Walking a nanobody across the binding face of a bacterial peptidyl-prolyl isomerase

The patch of target that this nanobody covers is mixed in character. At its center is a greasy hollow lined with phenylalanine, valine and leucine. A lone arginine sits on one side, and around the rim are loops carrying a tryptophan, a histidine, glycines and a few small polar residues. The target is a bacterial peptidyl-prolyl cis-trans isomerase, an enzyme that speeds the slow flipping of the peptide bond before proline. Every structure and every outcome below was computed rather than measured, so read each binding effect as a model's prediction. Both chains are numbered straight along the sequences shown, not by an antibody scheme.

Target sequence: MLSDRDWLVRREAAAGLVGLGAPGPEPAPLELGRDVAWYREGLLQTAPPRRLELQTERGSFQIELAGREAPLTVLSFLKLAGQGYFDGLAFHRVVPDFVVQGGDPRGDGWGGPGYALRDEINRLRYGRGAVGMALSGPDTGGSQFFVTLSPQPHLDGGYTVFGRVVAGLEVLDRVRQGDRILAVREVAAGRAGLR

Starting nanobody: QVQLVESGGGLVQAGGSLRLSCAASRRLGLDLDIAWFRQAPGKEREFVAKIDWADGSTTYGDSVKGRFTISRDKGKNTVYLQMDSLKPEDTAVYYCAAGSSFTPSTSESYFKYWGQGTQVTVSS

In the starting model, the binder's third loop (CDR3) did most of the work. Its F102 filled the greasy hollow, touching the target's F98, V99, Q101, A134, F146, L155 and Y159. Next to it, T103 lay along A134, L135 and S136 with several hydrogen bonds, and P104 sat on G109 and W110. S100 and S101 hydrogen-bonded to the target, the latter to R93. From CDR2, D52 formed a salt bridge with the same R93, while in CDR1 L30 rested on F98 and D31 reached Y159. This starting design was the first incumbent, and each substitution below was made on whichever design was the incumbent at the time.

The first substitution was D52Y, in CDR2. Against the target, the D52Y variant was predicted to perform worse than the incumbent, which stayed in place. The aspartate had paired with the target's R93, whereas the tyrosine found no lasting partner. The modelled pose also shifted, and S100 lost its hydrogen bond to Y159 while F102 lost its contacts with V99 and L155. The likely reason is charge: tyrosine is neutral and can't replace an acid opposite an arginine.

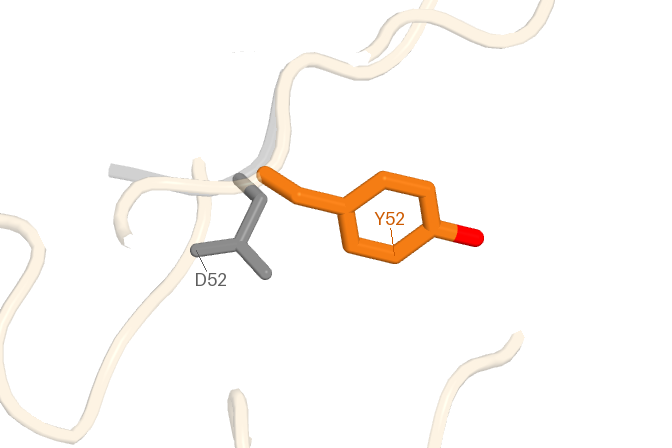
D52Y on the binder, old side chain in gray and new one in orange, with the old binder laid onto the new pose; the target's residues are blue in these close-ups, but none is close enough to be drawn here. The close-ups each come from a single predicted structure, whose polar contacts are dashed; the description keeps to bonds found in a majority of the models.

The next design had D52W at the same position. Its predicted binding placed it far below the incumbent, so the start was kept again. The salt bridge to the target's R93 was the contact at stake, and with tryptophan there the model gave no reliable placement, so no new contacts can be read from it. Like tyrosine, tryptophan is aromatic and uncharged, which fits the idea that this spot wants an acid.

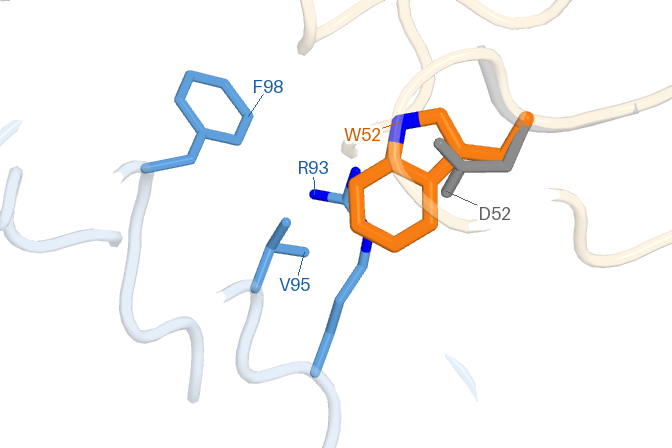
D52W laid onto the earlier design's pose, with the target's R93, V95 and F98.

Then came L30I, in CDR1. If we introduce L30I, what we should expect to see is looser binding, and the incumbent held. L30 had rested on the target's F98. Isoleucine is just as greasy and the same size, but it branches closer to the backbone, and the model was not sure how the variant would sit. A dependence on side-chain shape is a fair guess, though the contacts can't confirm it.

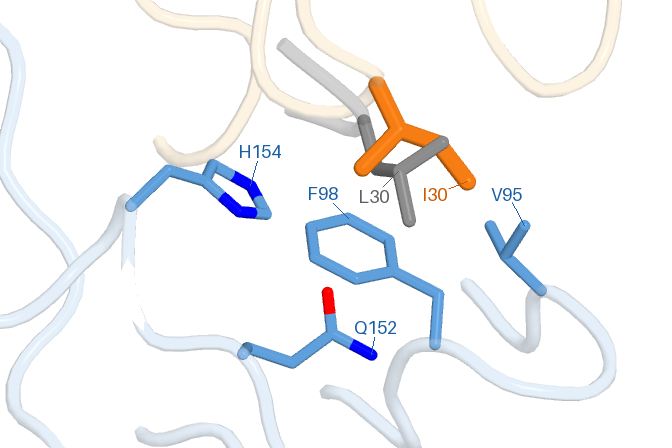
L30I on the binder, with the target's V95, F98, Q152 and H154.

One residue earlier in CDR1 was G29L. Here's what G29L was predicted to do to this binder: it left affinity about the same, and the incumbent was carried forward. G29 had made no steady contact. The leucine did reach the target's H154, but D31 lost its contact with Y159. The greasy contact with a polar histidine may have been worth little, or the loss may have offset it.

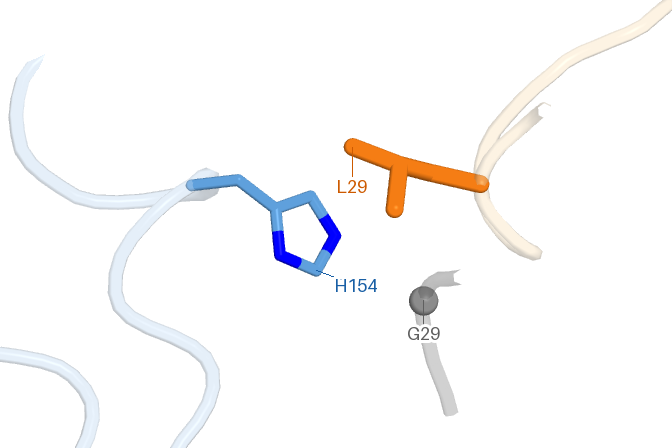
G29L on the binder, with the target's H154.

T103S followed, in CDR3. With the incumbent as the baseline, T103S was predicted to keep affinity for the target about level, so nothing changed hands. T103 had touched A134, L135 and S136 and hydrogen-bonded along that stretch; the smaller serine kept only the contact with S136. Elsewhere, S105 gained a contact with W110 and F102 lost one with L155. So many contacts went for so little predicted change that the list doesn't really explain the result.

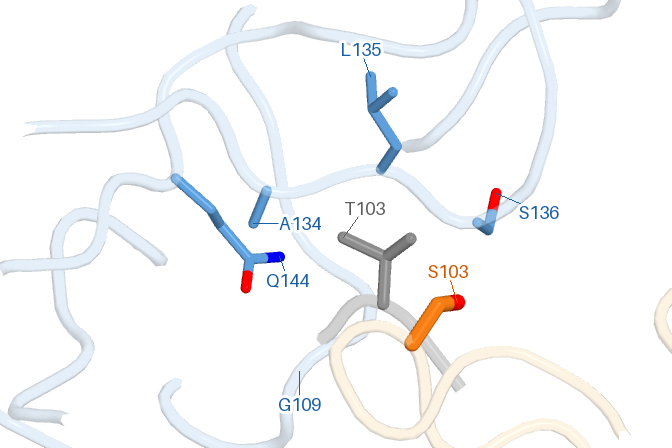
T103S on the binder, with the target's G109, A134, L135, S136 and Q144.

F102L was next, at the residue in the middle of the hollow. Against the target, the F102L variant was predicted to perform far worse than the incumbent, which stayed. F102 had touched seven target residues, among them F98, F146 and L155, and its backbone hydrogen-bonded to Q101. With leucine, the model could no longer settle on a binding pose. Leucine is greasy too, but smaller and not aromatic, so it probably underfills the space.

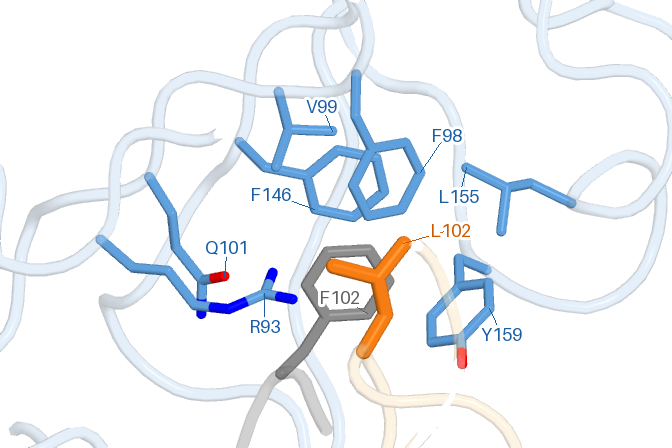
F102L on the binder, with the target's R93, F98, V99, Q101, F146, L155 and Y159.

The following design returned to CDR1 with L30H. Its predicted binding put it below the incumbent, and the start was kept. The histidine still rested on the target's F98, and its backbone even picked up a hydrogen bond to R93, while D31 lost its contact with Y159. One plausible reading is that a more polar ring is a poorer match for F98 than leucine, even when it touches the same residue.

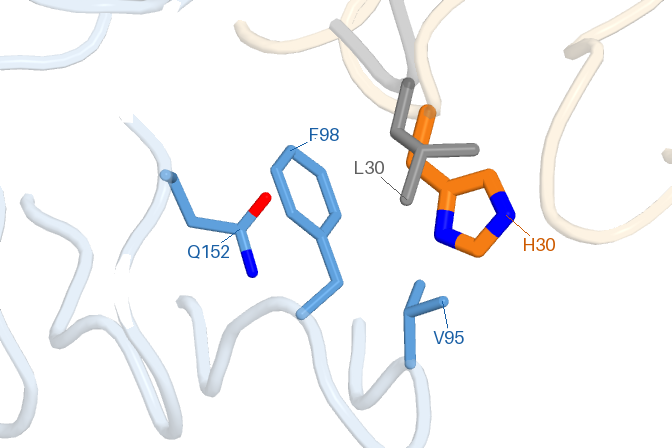
L30H on the binder, with the target's V95, F98 and Q152.

In CDR2, the next substitution was A54D. If we introduce A54D, what the model leads us to expect is much looser binding, so the incumbent was unchanged. The small A54 had only grazed the target's R93, V95 and F98. With aspartate, no trustworthy pose came out. An extra acid near an arginine sounds attractive, but V95 and F98 are greasy neighbors, and burying a charge beside them probably costs more than it returns.

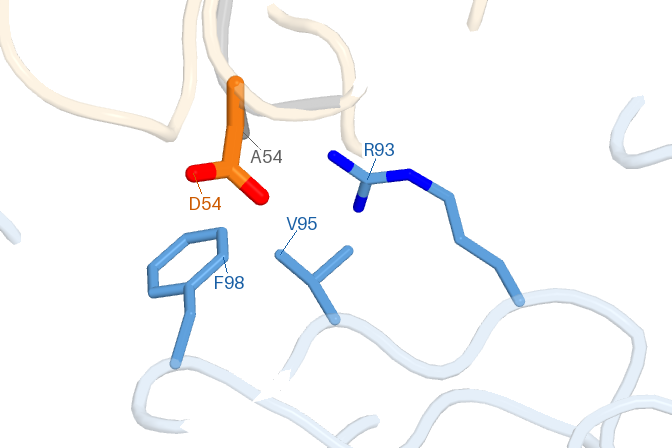
A54D laid onto the earlier design's pose, with the target's R93, V95 and F98.

F102T went back to the central residue. Here's what F102T was predicted to do to this binder: it lowered affinity by a large margin, and the incumbent stood. The phenylalanine's broad contact with F98, V99, F146 and the rest of the hollow was again what was at risk, and again the model couldn't place the variant with confidence. Threonine is small and partly polar, so it likely fills even less of a greasy hollow than leucine does.

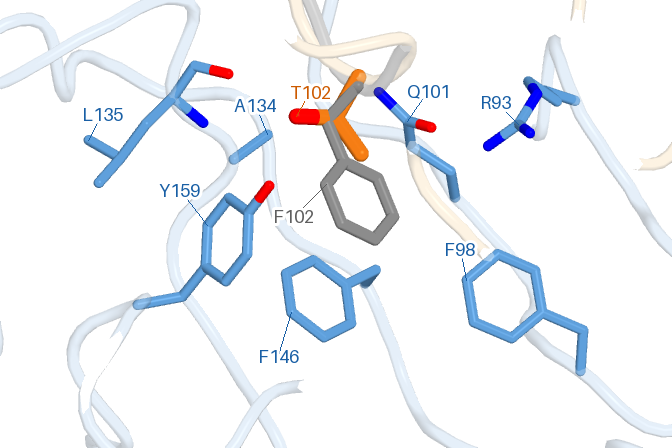
F102T laid onto the earlier design's pose, with the target's R93, F98, Q101, A134, L135, F146 and Y159.

Position 29 came up again with G29E. With the incumbent as the baseline, G29E was predicted to raise affinity for the target, and it became the new incumbent. The glutamate lay against the target's H154, just as the leucine had, and D31 lost its contact with Y159 in both cases. What sets glutamate apart is its negative charge, which probably suits a histidine better than a greasy chain does. K50 also gained a contact with W110, and T103 gained one with Q144 and a backbone-to-backbone hydrogen bond with L135, so the side chain at 29 may not account for everything.

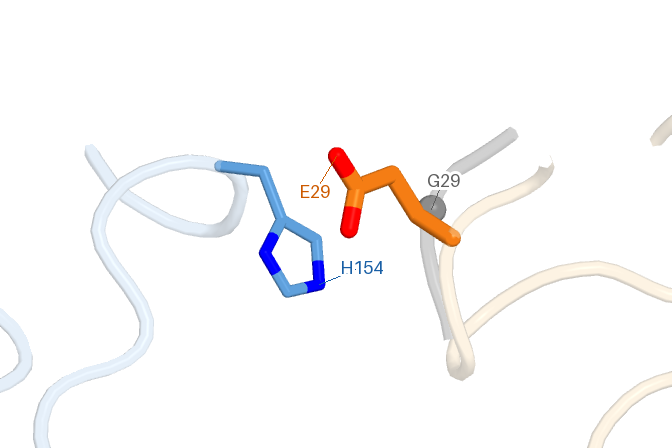
G29E on the binder, with the target's H154.

On that new background came T106V, in CDR3. Against the target, the T106V variant was predicted to perform on par with the incumbent, so the G29E design was carried forward. Both the threonine and the valine rested on the target's W110. The two side chains are nearly the same size and shape, which is probably why the swap made so little difference.

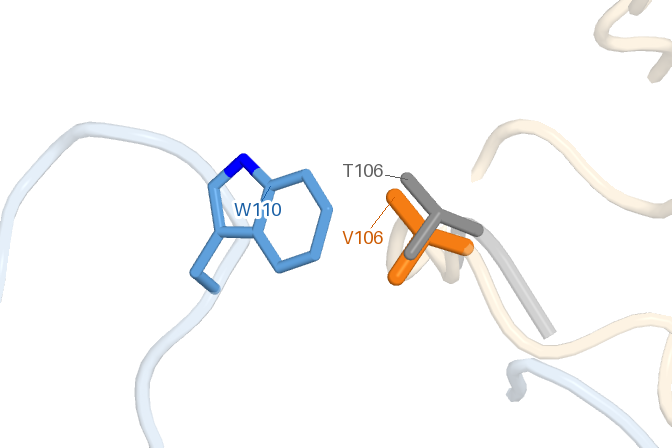
T106V on the binder, with the target's W110.

T103L was next, still on the G29E design. Its predicted binding placed it far above the incumbent, and it took over. T103 had touched A134, L135 and Q144, with hydrogen bonds from both its side chain and its backbone. The leucine gave up the side-chain hydrogen bonds, kept the backbone ones to L135 and S136, and touched A134, L135, S136, T140 and Q144. The likely trade is a larger greasy surface for a few polar contacts, and here the model favored the surface.

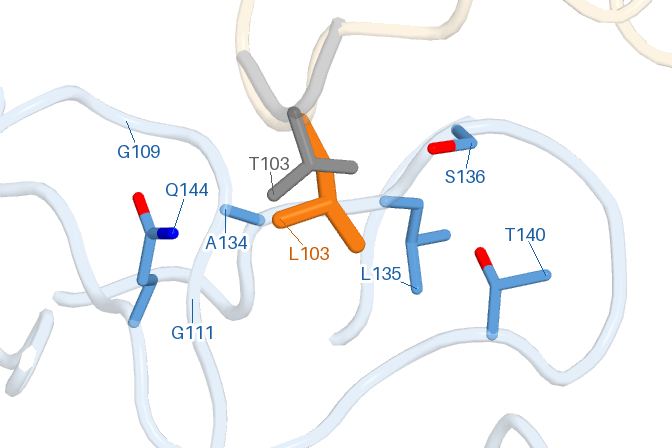
T103L on the binder, with the target's G109, G111, A134, L135, S136, T140 and Q144.

A third change at position 30 followed, L30P. If we introduce L30P, what we should expect to see is looser binding, so the design with G29E and T103L remained the incumbent. The proline still touched the target's F98 and added H154, so the contacts alone would not have foretold this. Proline is rigid and restricts the backbone, which may disturb the loop, but that is only an inference.

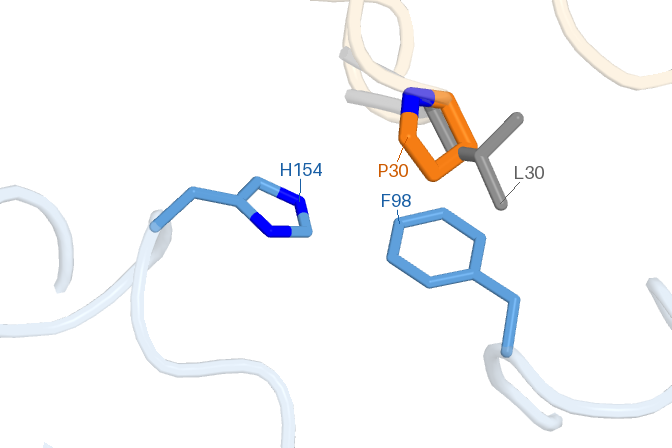
L30P on the binder, with the target's F98 and H154.

P104K came next, in CDR3. Here's what P104K was predicted to do to this binder: it raised affinity, and the design became the new incumbent. Both side chains lay against the target's G109 and W110, and with lysine the backbone also formed a hydrogen bond with the backbone of G109. Proline has no backbone N-H to offer, so this position is freer to hydrogen-bond once it is gone. There were costs: the lysine sat near R93, which has the same charge, and L103 lost its contact with Q144.

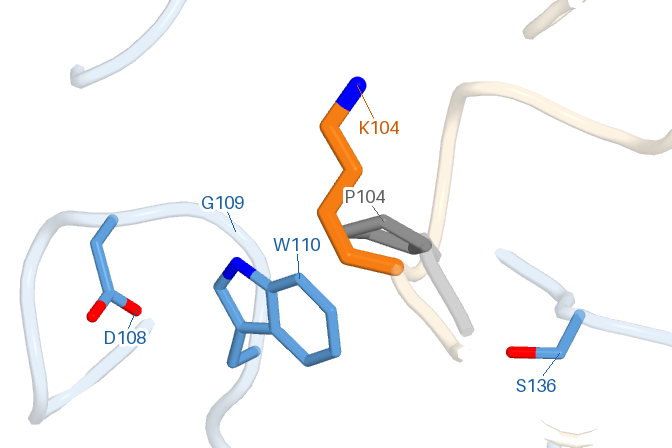
P104K on the binder, with the target's D108, G109, W110 and S136.

The same position then changed again, to K104L. With the incumbent as the baseline, K104L was predicted to lower affinity for the target by a large margin, and the lysine stayed. The leucine kept the contacts with G109 and W110 and the backbone hydrogen bond, removed the like charge near R93, and let L103 touch Q144 again. Against that, L30 lost a backbone hydrogen bond to R93 and Y110 lost its contact with G137. Those losses look modest for so large a drop. Perhaps a polar, charged chain simply suits this spot better than a greasy one, but the contacts don't settle it.

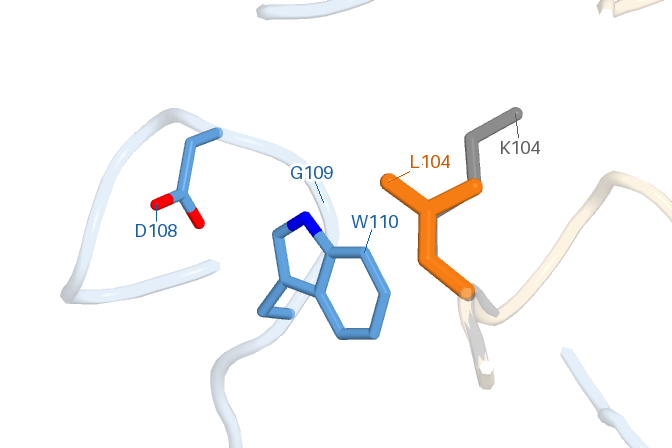
K104L on the binder, with the target's D108, G109 and W110.

The last substitution was D55E, in CDR2. Against the target, the D55E variant was predicted to perform about as well as the incumbent, so the incumbent was kept. D55 had formed a salt bridge with the target's R93, while the longer glutamate only skimmed R93 and V95. The charge is the same, and D52 was still there to pair with R93, which may be why the modelled loss of contact mattered so little.

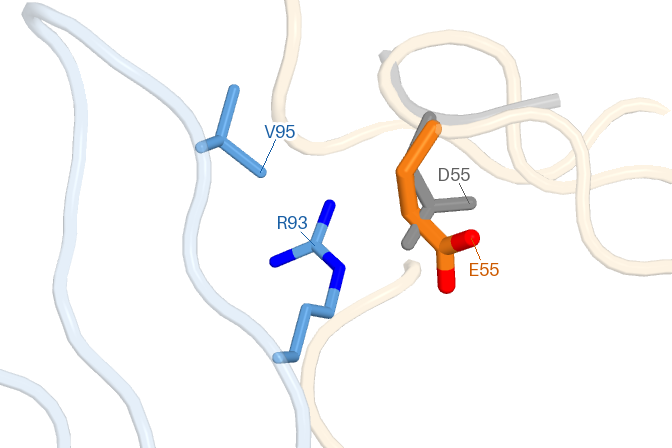
D55E on the binder, with the target's R93 and V95.

The overall best was therefore the design carrying G29E, T103L and P104K together, and it was predicted to bind far better than the start, through a confidently modelled interface.

Final nanobody: QVQLVESGGGLVQAGGSLRLSCAASRRLELDLDIAWFRQAPGKEREFVAKIDWADGSTTYGDSVKGRFTISRDKGKNTVYLQMDSLKPEDTAVYYCAAGSSFLKSTSESYFKYWGQGTQVTVSS

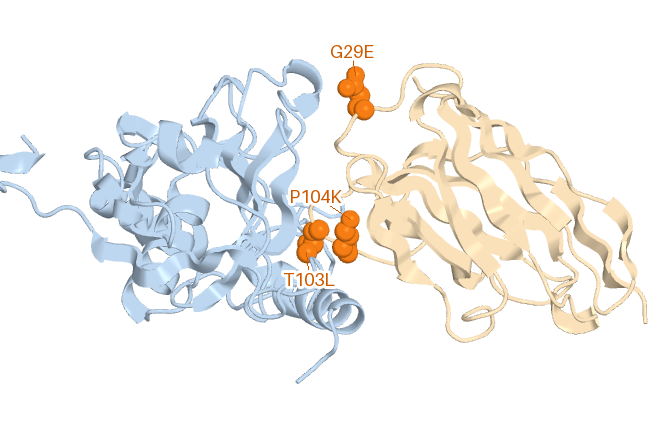
The whole final complex, with the target in pale blue, the binder in pale orange, and the side chains that differ from the start as orange spheres.

So what does this target want from a binder, as far as these predictions go? First, a phenylalanine at 102 to fill the hollow formed by F98, V99, F146 and L155; neither a smaller greasy chain nor a small polar one was an adequate stand-in. Beside it, position 103 favored a leucine along A134, L135, S136 and T140, whereas threonine and serine came out about even with each other. At 30, leucine against F98 was preferred over isoleucine, histidine and proline, so touching F98 is not enough by itself.

Around R93, the predictions favor an acid at 52 and warn against large neutral aromatics there. Position 55 was more forgiving, with aspartate and glutamate about equal. That taste for acids doesn't extend to 54, where a small, uncharged alanine should stay beside V95 and F98. Near H154, glutamate at 29 was favored, while leucine gained nothing over glycine. Near G109 and W110, lysine at 104 was favored over both proline and leucine, despite sitting close to R93, though the reason remains uncertain. At 106, threonine and valine served W110 equally well. S100, S101, D31 and Y110 also touch the target in the final model, but none of them was varied, so their importance is still an open question.